# A minibinder against oxidized purine nucleoside triphosphate hydrolase

The target is an oxidized purine nucleoside triphosphate hydrolase from Verrucomicrobiota, or possibly one domain of it.

Target sequence: MSAFGAAGCTQVNAQNPLARTLDWSNWQPRQRANLCFVLRGAEILLIRKKRGFGAGKINGPGGKVDPGETALESALRETYEELGIRPLDAEQRGELHFQFRENSYSLHCAVFVAFQFAGEPHETEEALPLWTPLDRIPYHEMWEDDRHWLPLLVRGEHFAGYFEFEGERLLSHEIVVRH

Its binding site consists mostly of two loops, which face helices 2 and 3 of a 94-residue minibinder.

Starting binder sequence: SRRKKTPKEKKEIKKQIRKDFKELKKLLKELQKMVAEGKVNEEEFKEKYKKAVAVFSDIRKNLIDVSEDKKLRETEDKLYKILLSIYLQAKAQQ

Co-folded model of the target and the binder:
């Protein structure tokens, strides 16, 4: 009886713990970060990450929020540090919630978009810039969640994403579009 | 692919950056006045803002080669924050 509702709906998948979603209502991140995407015409500015968590993958510019920073301040600082550019019209379009099961690491990420910037993206010690056509975003070189929310960002939607990982494997996802 | 600049080249780059700082400061002062006067929808505001962005972008490009100069970086950061503030104030009036 106790397995009836939850097990009947989730137990086909939930006898494999990978199929169950975490209860996000009481979730608290251990770390806060941001991403800031620049869109220009039919292109999006991505990076190949050289160092740190996710090194070798293609990702958005971004990083951890420092003490005393707002998410926007952090997004602007990280974009400058990684690419040498200054976004001029950055606005938040979404937020992402990541829970890694193997080490209990948890991350909240604010997602910004900008259409104007100053300077020229260039390679730094942290990242290699990649102007990427919107119809050829290389999801196979990115974290597995990106294909589920990046199209929403490109379309101008506001969204929230909830993702569970084991290592680099995406275990579950939920996307909420906000109006 | 970006080669290191010689000391002579760096001196000329810094000179150009300082010239651009003066131009940008003038544009920002004019833009701030126009924001205070509620003129953010005028074509003159739009053209001056576009010019300020272009000058700032040139500063950004040149600063790459002389990024060790703390004073230039600090000035660039201050002017960026003013430009961003102008954008945000203008948007709030629109």
């Amino acid at each position: 009886m106790s397995a009836f509702g939850a097990a009947g709906c989730t137990q086909v998948n939930a006898q494999n713990p990978l199929a169950r979603t975490l209860d996000w209502s009481n979730w608290q991140p251990r770390q806060r970060a941001n991403l800031c995407f620049v869109l220009r015409g039919a292109e999006i500015l991505l990076i190949r990450k050289k160092r740190g968590f996710g090194a070798g993958k293609i990702n958005g510019p971004g990083g951890k929020v420092d003490p005393g920073e707002t998410a926007l301040e952090s997004a602007l600082r990280e974009t400058y540090e990684e690419l040498g550019i200054r976004p001029l019209d950055a606005e938040q379009r979404g937020e992402l919630h990541f829970q890694f099961r193997e080490n209990s690491y948890s991350l909240h990420c604010a997602v910004f978009v900008a259409f104007q910037f100053a300077g020229e993206p260039h390679e730094t010690e942290e990242a290699l810039p990649l102007w990427t056509p919107l119809d050829r975003i290389p999801y196979h070189e990115m974290w597995e969640d990106d294909r589920h929310w990046l199209p929403l960002l490109v379309r101008g939607e506001h969204f929230a994403g909830y993702f569970e990982f084991e290592g680099e494997r995406l275990l579950s996802h939920e996307i909420v579009v906000r109006h | 692919s970006r080669r290191k600049k010689t000391p002579k080249e760096k001196k000329e780059i810094k000179k150009q950056i300082r010239k651009d700082f003066k131009e940008l400061k003038k544009l920002l002062k004019e833009l701030q006045k126009m924001v205070a006067e509620g003129k953010v929808n005028e074509e003159e505001f739009k053209e001056k803002y576009k010019k300020a962005v272009a000058v700032f972008s040139d500063i950004r490009k040149n600063l790459i080669d002389v990024s060790e100069d703390k004073k230039l970086r600090e000035t660039e950061d201050k002017l960026y924050k003013i430009l961003l503030s102008i954008y945000l104030q203008a948007k709030a009036q629109q």

One target loop includes G84 and R86 through A90, and the other includes A118 through H122. All structures here are computed models of the complex, and all outcomes are predictions drawn from them rather than measurements.

## Around the target's R86 and L88

Binder E76, on helix 3, forms a salt bridge with target R86. What happens when E76Q replaces the acid with an amide?

Result: The mutation is predicted to be very harmful, and the binder can no longer be placed reliably. Glutamine is about the size of glutamate, so the missing charge is the likely cause.

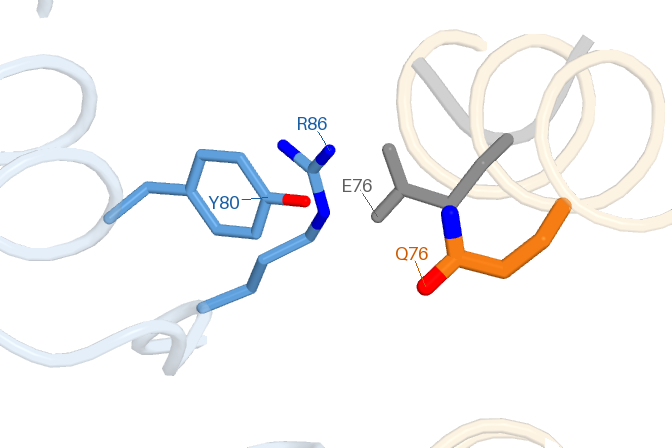
E76Q beside target Y80 and R86, with the old side chain gray, the new one orange and target residues blue. Here and below, any dashes link polar atoms that lie close in one sampled model; a bond that most other predictions lack is treated as absent in the text.

On helix 2, binder F56 rests against target R86 and A118. How does the larger ring of F56W fare?

Result: The prediction is strongly harmful, with no dependable model of the complex. Tryptophan may be too bulky for this space.

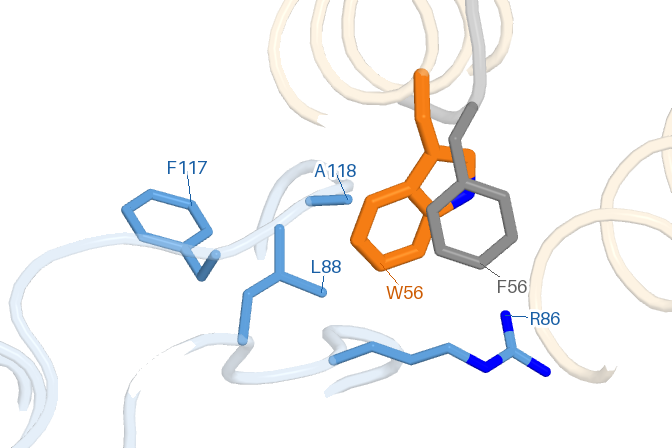
F56W with target R86, L88, F117 and A118.

Binder Y80 touches target L76, R86 and L88 and hydrogen-bonds to the backbone of target P87. What does Y80R do?

Result: It is predicted to be very harmful, leaving the binding arrangement uncertain. Arginine removes the ring and probably brings a positive charge close to target R86.

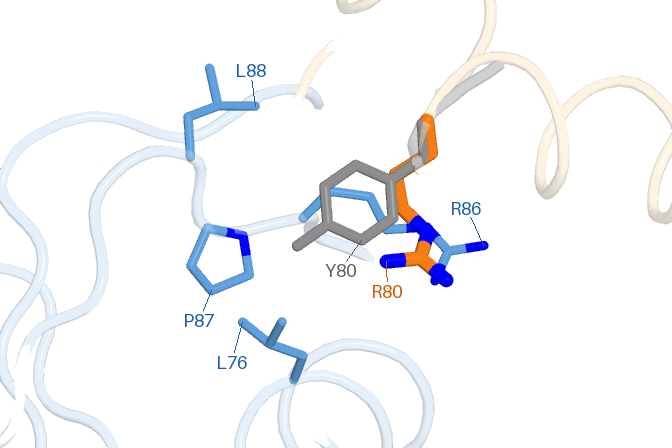
Y80R laid onto the earlier design's pose, with target L76, R86, P87 and L88.

Binder Y49 only grazes target L88 and Q116. What follows when Y49F removes its hydroxyl?

Result: This small mutation is predicted to be highly harmful, and no convincing complex emerges. Such light contacts do not explain the effect.

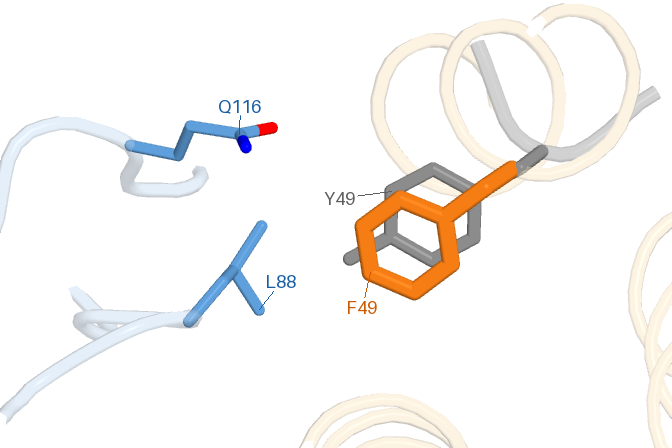
Y49F near target L88 and Q116.

## Beside the target's A90 and G119

The binder's own L88, on helix 3, has no consistent contact with the target. What comes of L88Y?

Result: Tyrosine is predicted to be very helpful, and this design becomes the running best. The new side chain meets target L72 and hydrogen-bonds to the backbone of target A90, while binder R60 gains contact with target R86. A long ring tipped with a hydroxyl seems to span a gap that leucine cannot.

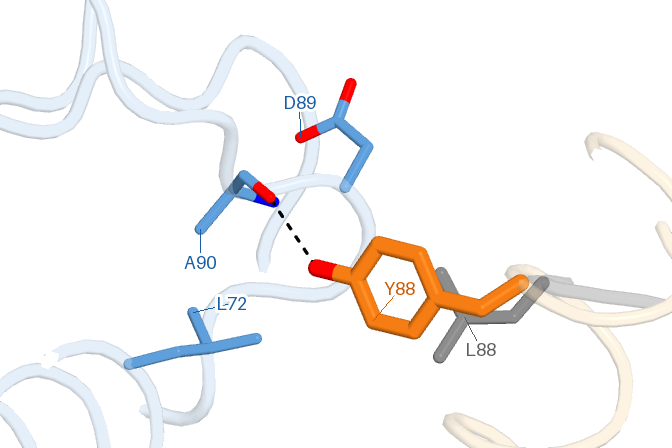
L88Y with target L72, D89 and A90.

Binder Y88 now reaches target L72 and A90. How does Y88T, with a hydroxyl on a shorter side chain, compare?

Result: The mutation is predicted to be very harmful. Threonine makes no lasting target contact, presumably because it falls short.

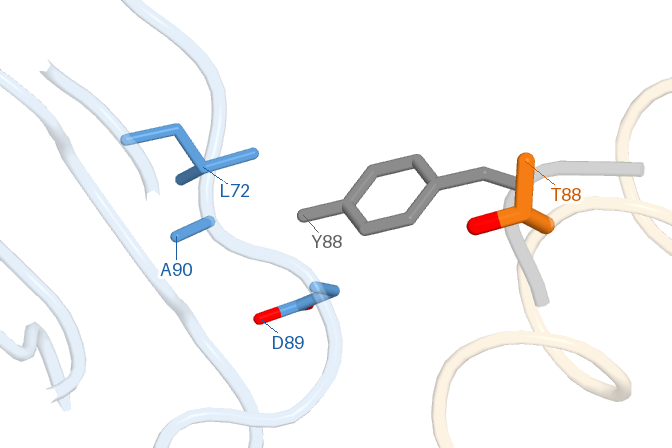
Y88T with target L72, D89 and A90.

Binder K61, on helix 2, lies against target G119. What is the effect of K61N?

Result: Asparagine is predicted to be helpful and joins L88Y in the running best. It only brushes target G119 and E120, so the contacts offer no clear reason for the gain.

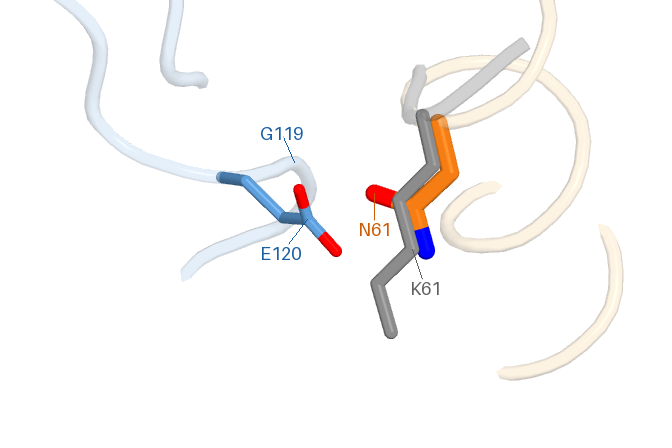
K61N beside target G119 and E120.

What if Y88I puts a branched hydrocarbon where binder Y88 meets target L72 and the A90 backbone?

Result: The prediction is harmful. Isoleucine scarcely reaches target L72, the hydrogen bond disappears, and binder L84 loses contact with target L88. Hydrophobicity alone appears insufficient here.

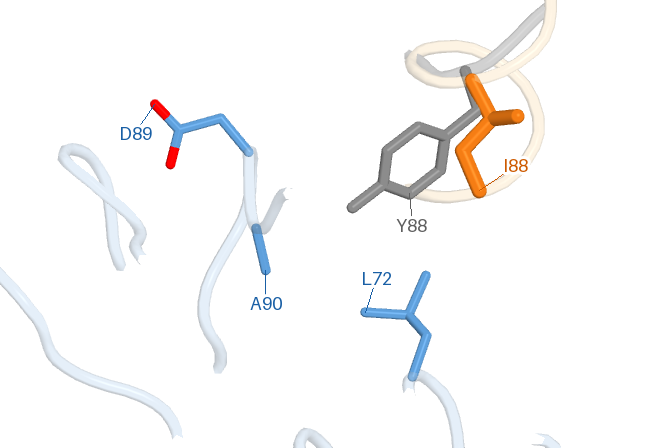
Y88I with target L72, D89 and A90.

## Along the target's G84 to A90 stretch

Binder F56 sits against target A118 and the positively charged R86. How does an acid, F56D, do there?

Result: It is predicted to be very harmful, with no reliable placement of the binder. The position probably needs a ring lying along the arginine, and a short carboxylate cannot supply that surface.

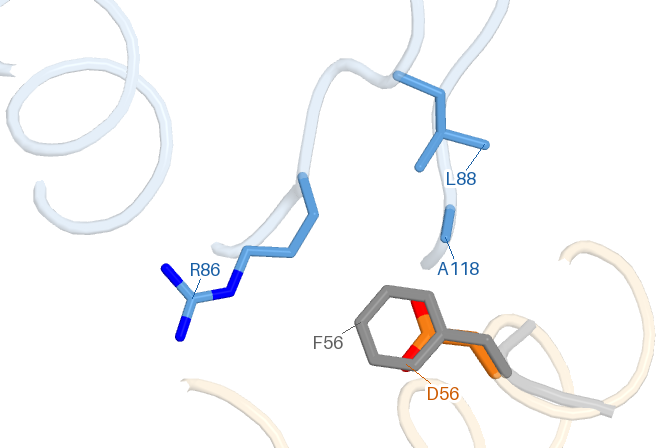
F56D laid onto the earlier design's pose, with target R86, L88 and A118.

Binder R60 contacts target Y80, R86, A118 and G119 and hydrogen-bonds to the backbone of target G84, with its charge near that of R86. What does R60W bring?

Result: Tryptophan is predicted to be harmful. It touches target Y80, G84, R86 and G119 but gives up the hydrogen bond and the A118 contact. Binder R2 also loses a salt bridge to target E120, and binder I64 leaves target H122, suggesting that the bulky ring shifts the binder.

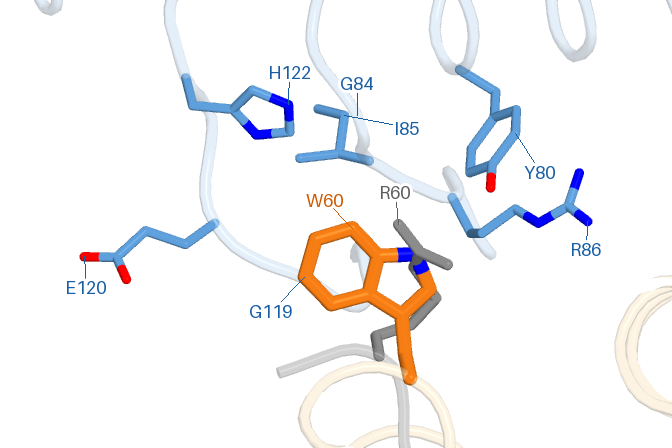
R60W among target Y80, G84, R86, G119, E120 and H122.

With L88Y and K61N in place, binder F56 still touches target R86 and A118. How does F56W fare in this setting?

Result: Again it is predicted to be very harmful. Tryptophan keeps both contacts and adds target L88, and binder E76 gains packing against target R86. However, binder R60 loses target Y80 and G119, and binder I64 loses target H122. The larger ring may pry that part of helix 2 away.

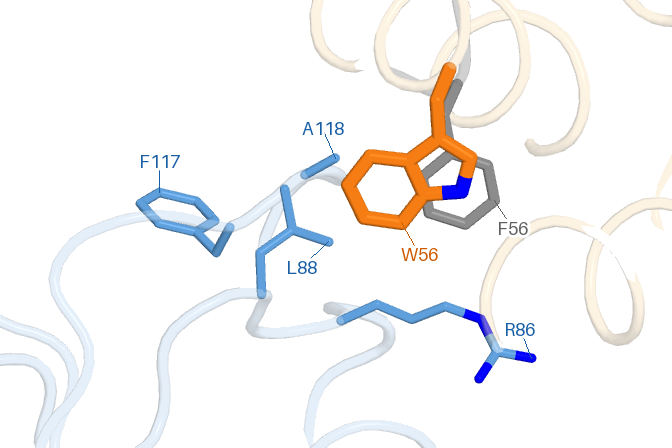
F56W with target R86, L88, F117 and A118.

Binder E76 pairs with target R86. What happens when E76D shortens the acid by one carbon?

Result: A strongly harmful effect is predicted, although the salt bridge survives. Binder S57 gains a hydrogen bond to the target G119 backbone, while binder R2 loses its pairing with target E120. Together with E76Q, this suggests that both reach and charge matter.

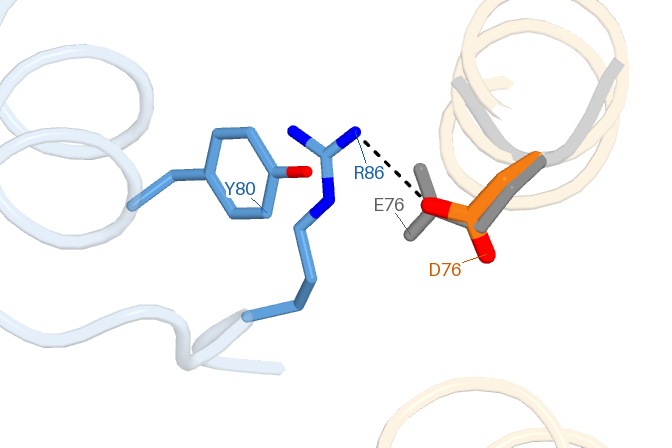
E76D beside target Y80 and R86.

How does flexible methionine, in Y88M, compare with the binder tyrosine that touches target L72 and bonds to A90?

Result: Methionine is predicted to be harmful. It only skims target L72 and makes no bond to A90. All three replacements point to a need for tyrosine's length and hydroxyl together.

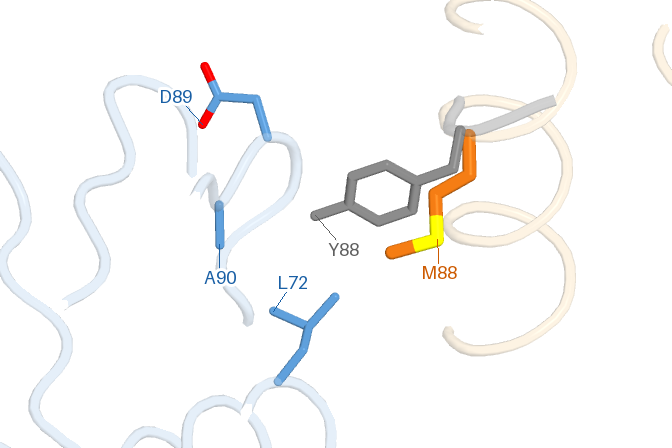
Y88M with target L72, D89 and A90.

## Helix 2 and the target's A118 to H122 loop

Binder R60 still touches target Y80, R86, A118 and G119 and bonds to the G84 backbone. What does the small, neutral side chain of R60V do?

Result: The mutation is predicted to be helpful and is carried into the running best. Valine keeps contact with target R86, A118 and G119. Binder S57 gains a hydrogen bond to the target G119 backbone, binder N61 settles against that glycine, and binder Y80 against target L76, though binder R2 loses its salt bridge to target E120. Valine probably relieves repulsion from target R86 without tryptophan's bulk.

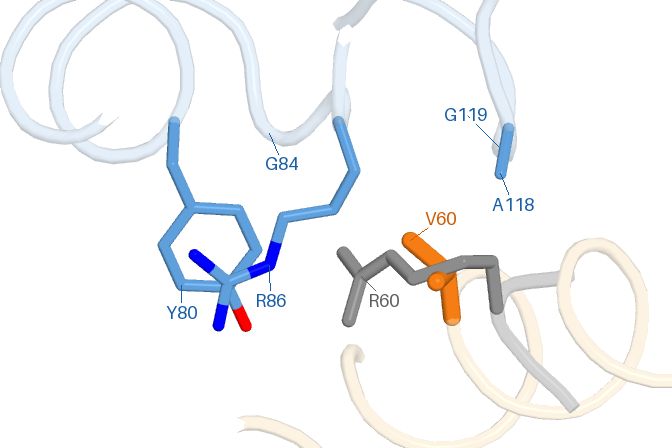
R60V with target Y80, G84, R86, A118 and G119.

Binder I64 leans on target H122. What follows when I64V trims it by one carbon?

Result: The change is predicted to be harmless but no improvement, so the running best keeps isoleucine. Valine still reaches target H122, which may be all that is needed.

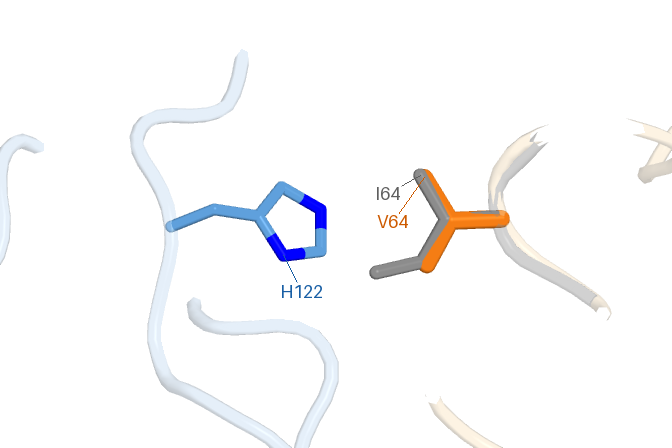
I64V beside target H122.

Binder N61 now lies against target G119 and E120 and hydrogen-bonds to the E120 backbone. What about N61L?

Result: Leucine is predicted to be neutral, and asparagine stays. Both packing contacts remain without the hydrogen bond, so that bond may add little, or leucine's packing may compensate.

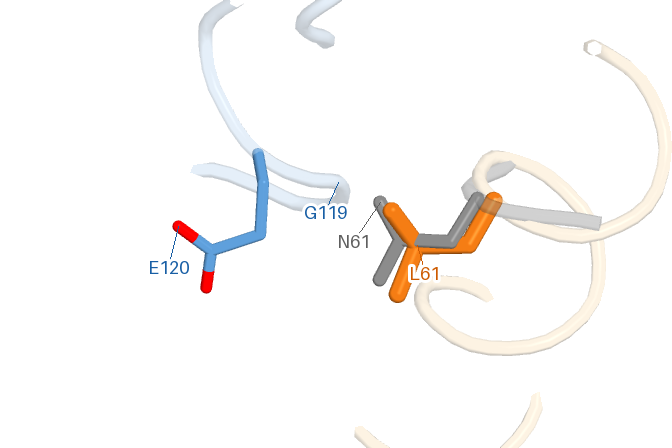
N61L beside target G119 and E120.

Binder S57 touches target A118 and bonds to the target G119 backbone. How does S57F fare?

Result: Phenylalanine is predicted to be harmful. It touches target A118 but cannot make the bond. Binder N61 loses its contact with target G119 and its bond to E120, and binder L83 loses target L88. Binder F56 gains target L88 and binder R2 regains target E120, but the ring probably crowds the loop.

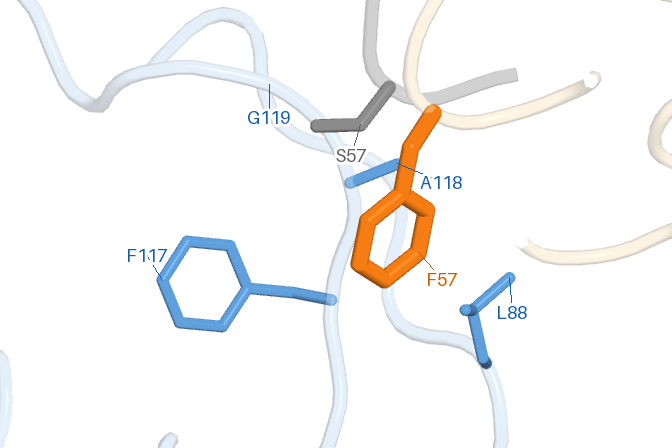
S57F with target L88, F117, A118 and G119.

## The interface as a whole

The best design overall is L88Y+K61N+R60V. It is predicted to bind far better than the start, and its interface is modelled with confidence.

Final binder sequence: SRRKKTPKEKKEIKKQIRKDFKELKKLLKELQKMVAEGKVNEEEFKEKYKKAVAVFSDIVNNLIDVSEDKKLRETEDKLYKILLSIYYQAKAQQ

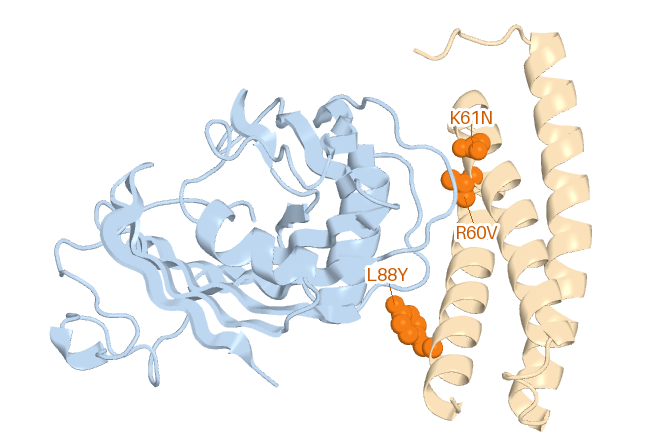
The whole final complex, with the target pale blue, the binder pale orange and side chains that differ from the start as orange spheres.

Around target R86, the predictions favor phenylalanine at binder position 56, glutamate at 76 and tyrosine at 80. At binder position 88 they favor a tyrosine that reaches the target A90 backbone, a bond that persists in the final model even though the L72 packing does not. Binder Y49 is also worth keeping, for reasons the contacts leave unclear.

Other contacts appear in the model but are untested: binder V53, L83 and L84 cover target L88, binder Y87 meets target D89, and binder D77 and K91 pair with target R86 and E91, respectively.

Facing target A118 and G119, the predictions favor compact binder residues, with serine at 57 and valine at 60. Binder position 61 accepts asparagine or leucine, and 64 accepts isoleucine or valine. The binder changes to avoid are tryptophan or aspartate at 56, large rings at 57 or 60, a shortened or neutralized acid at 76, arginine at 80, and side chains at 88 that cannot bond to the target's backbone.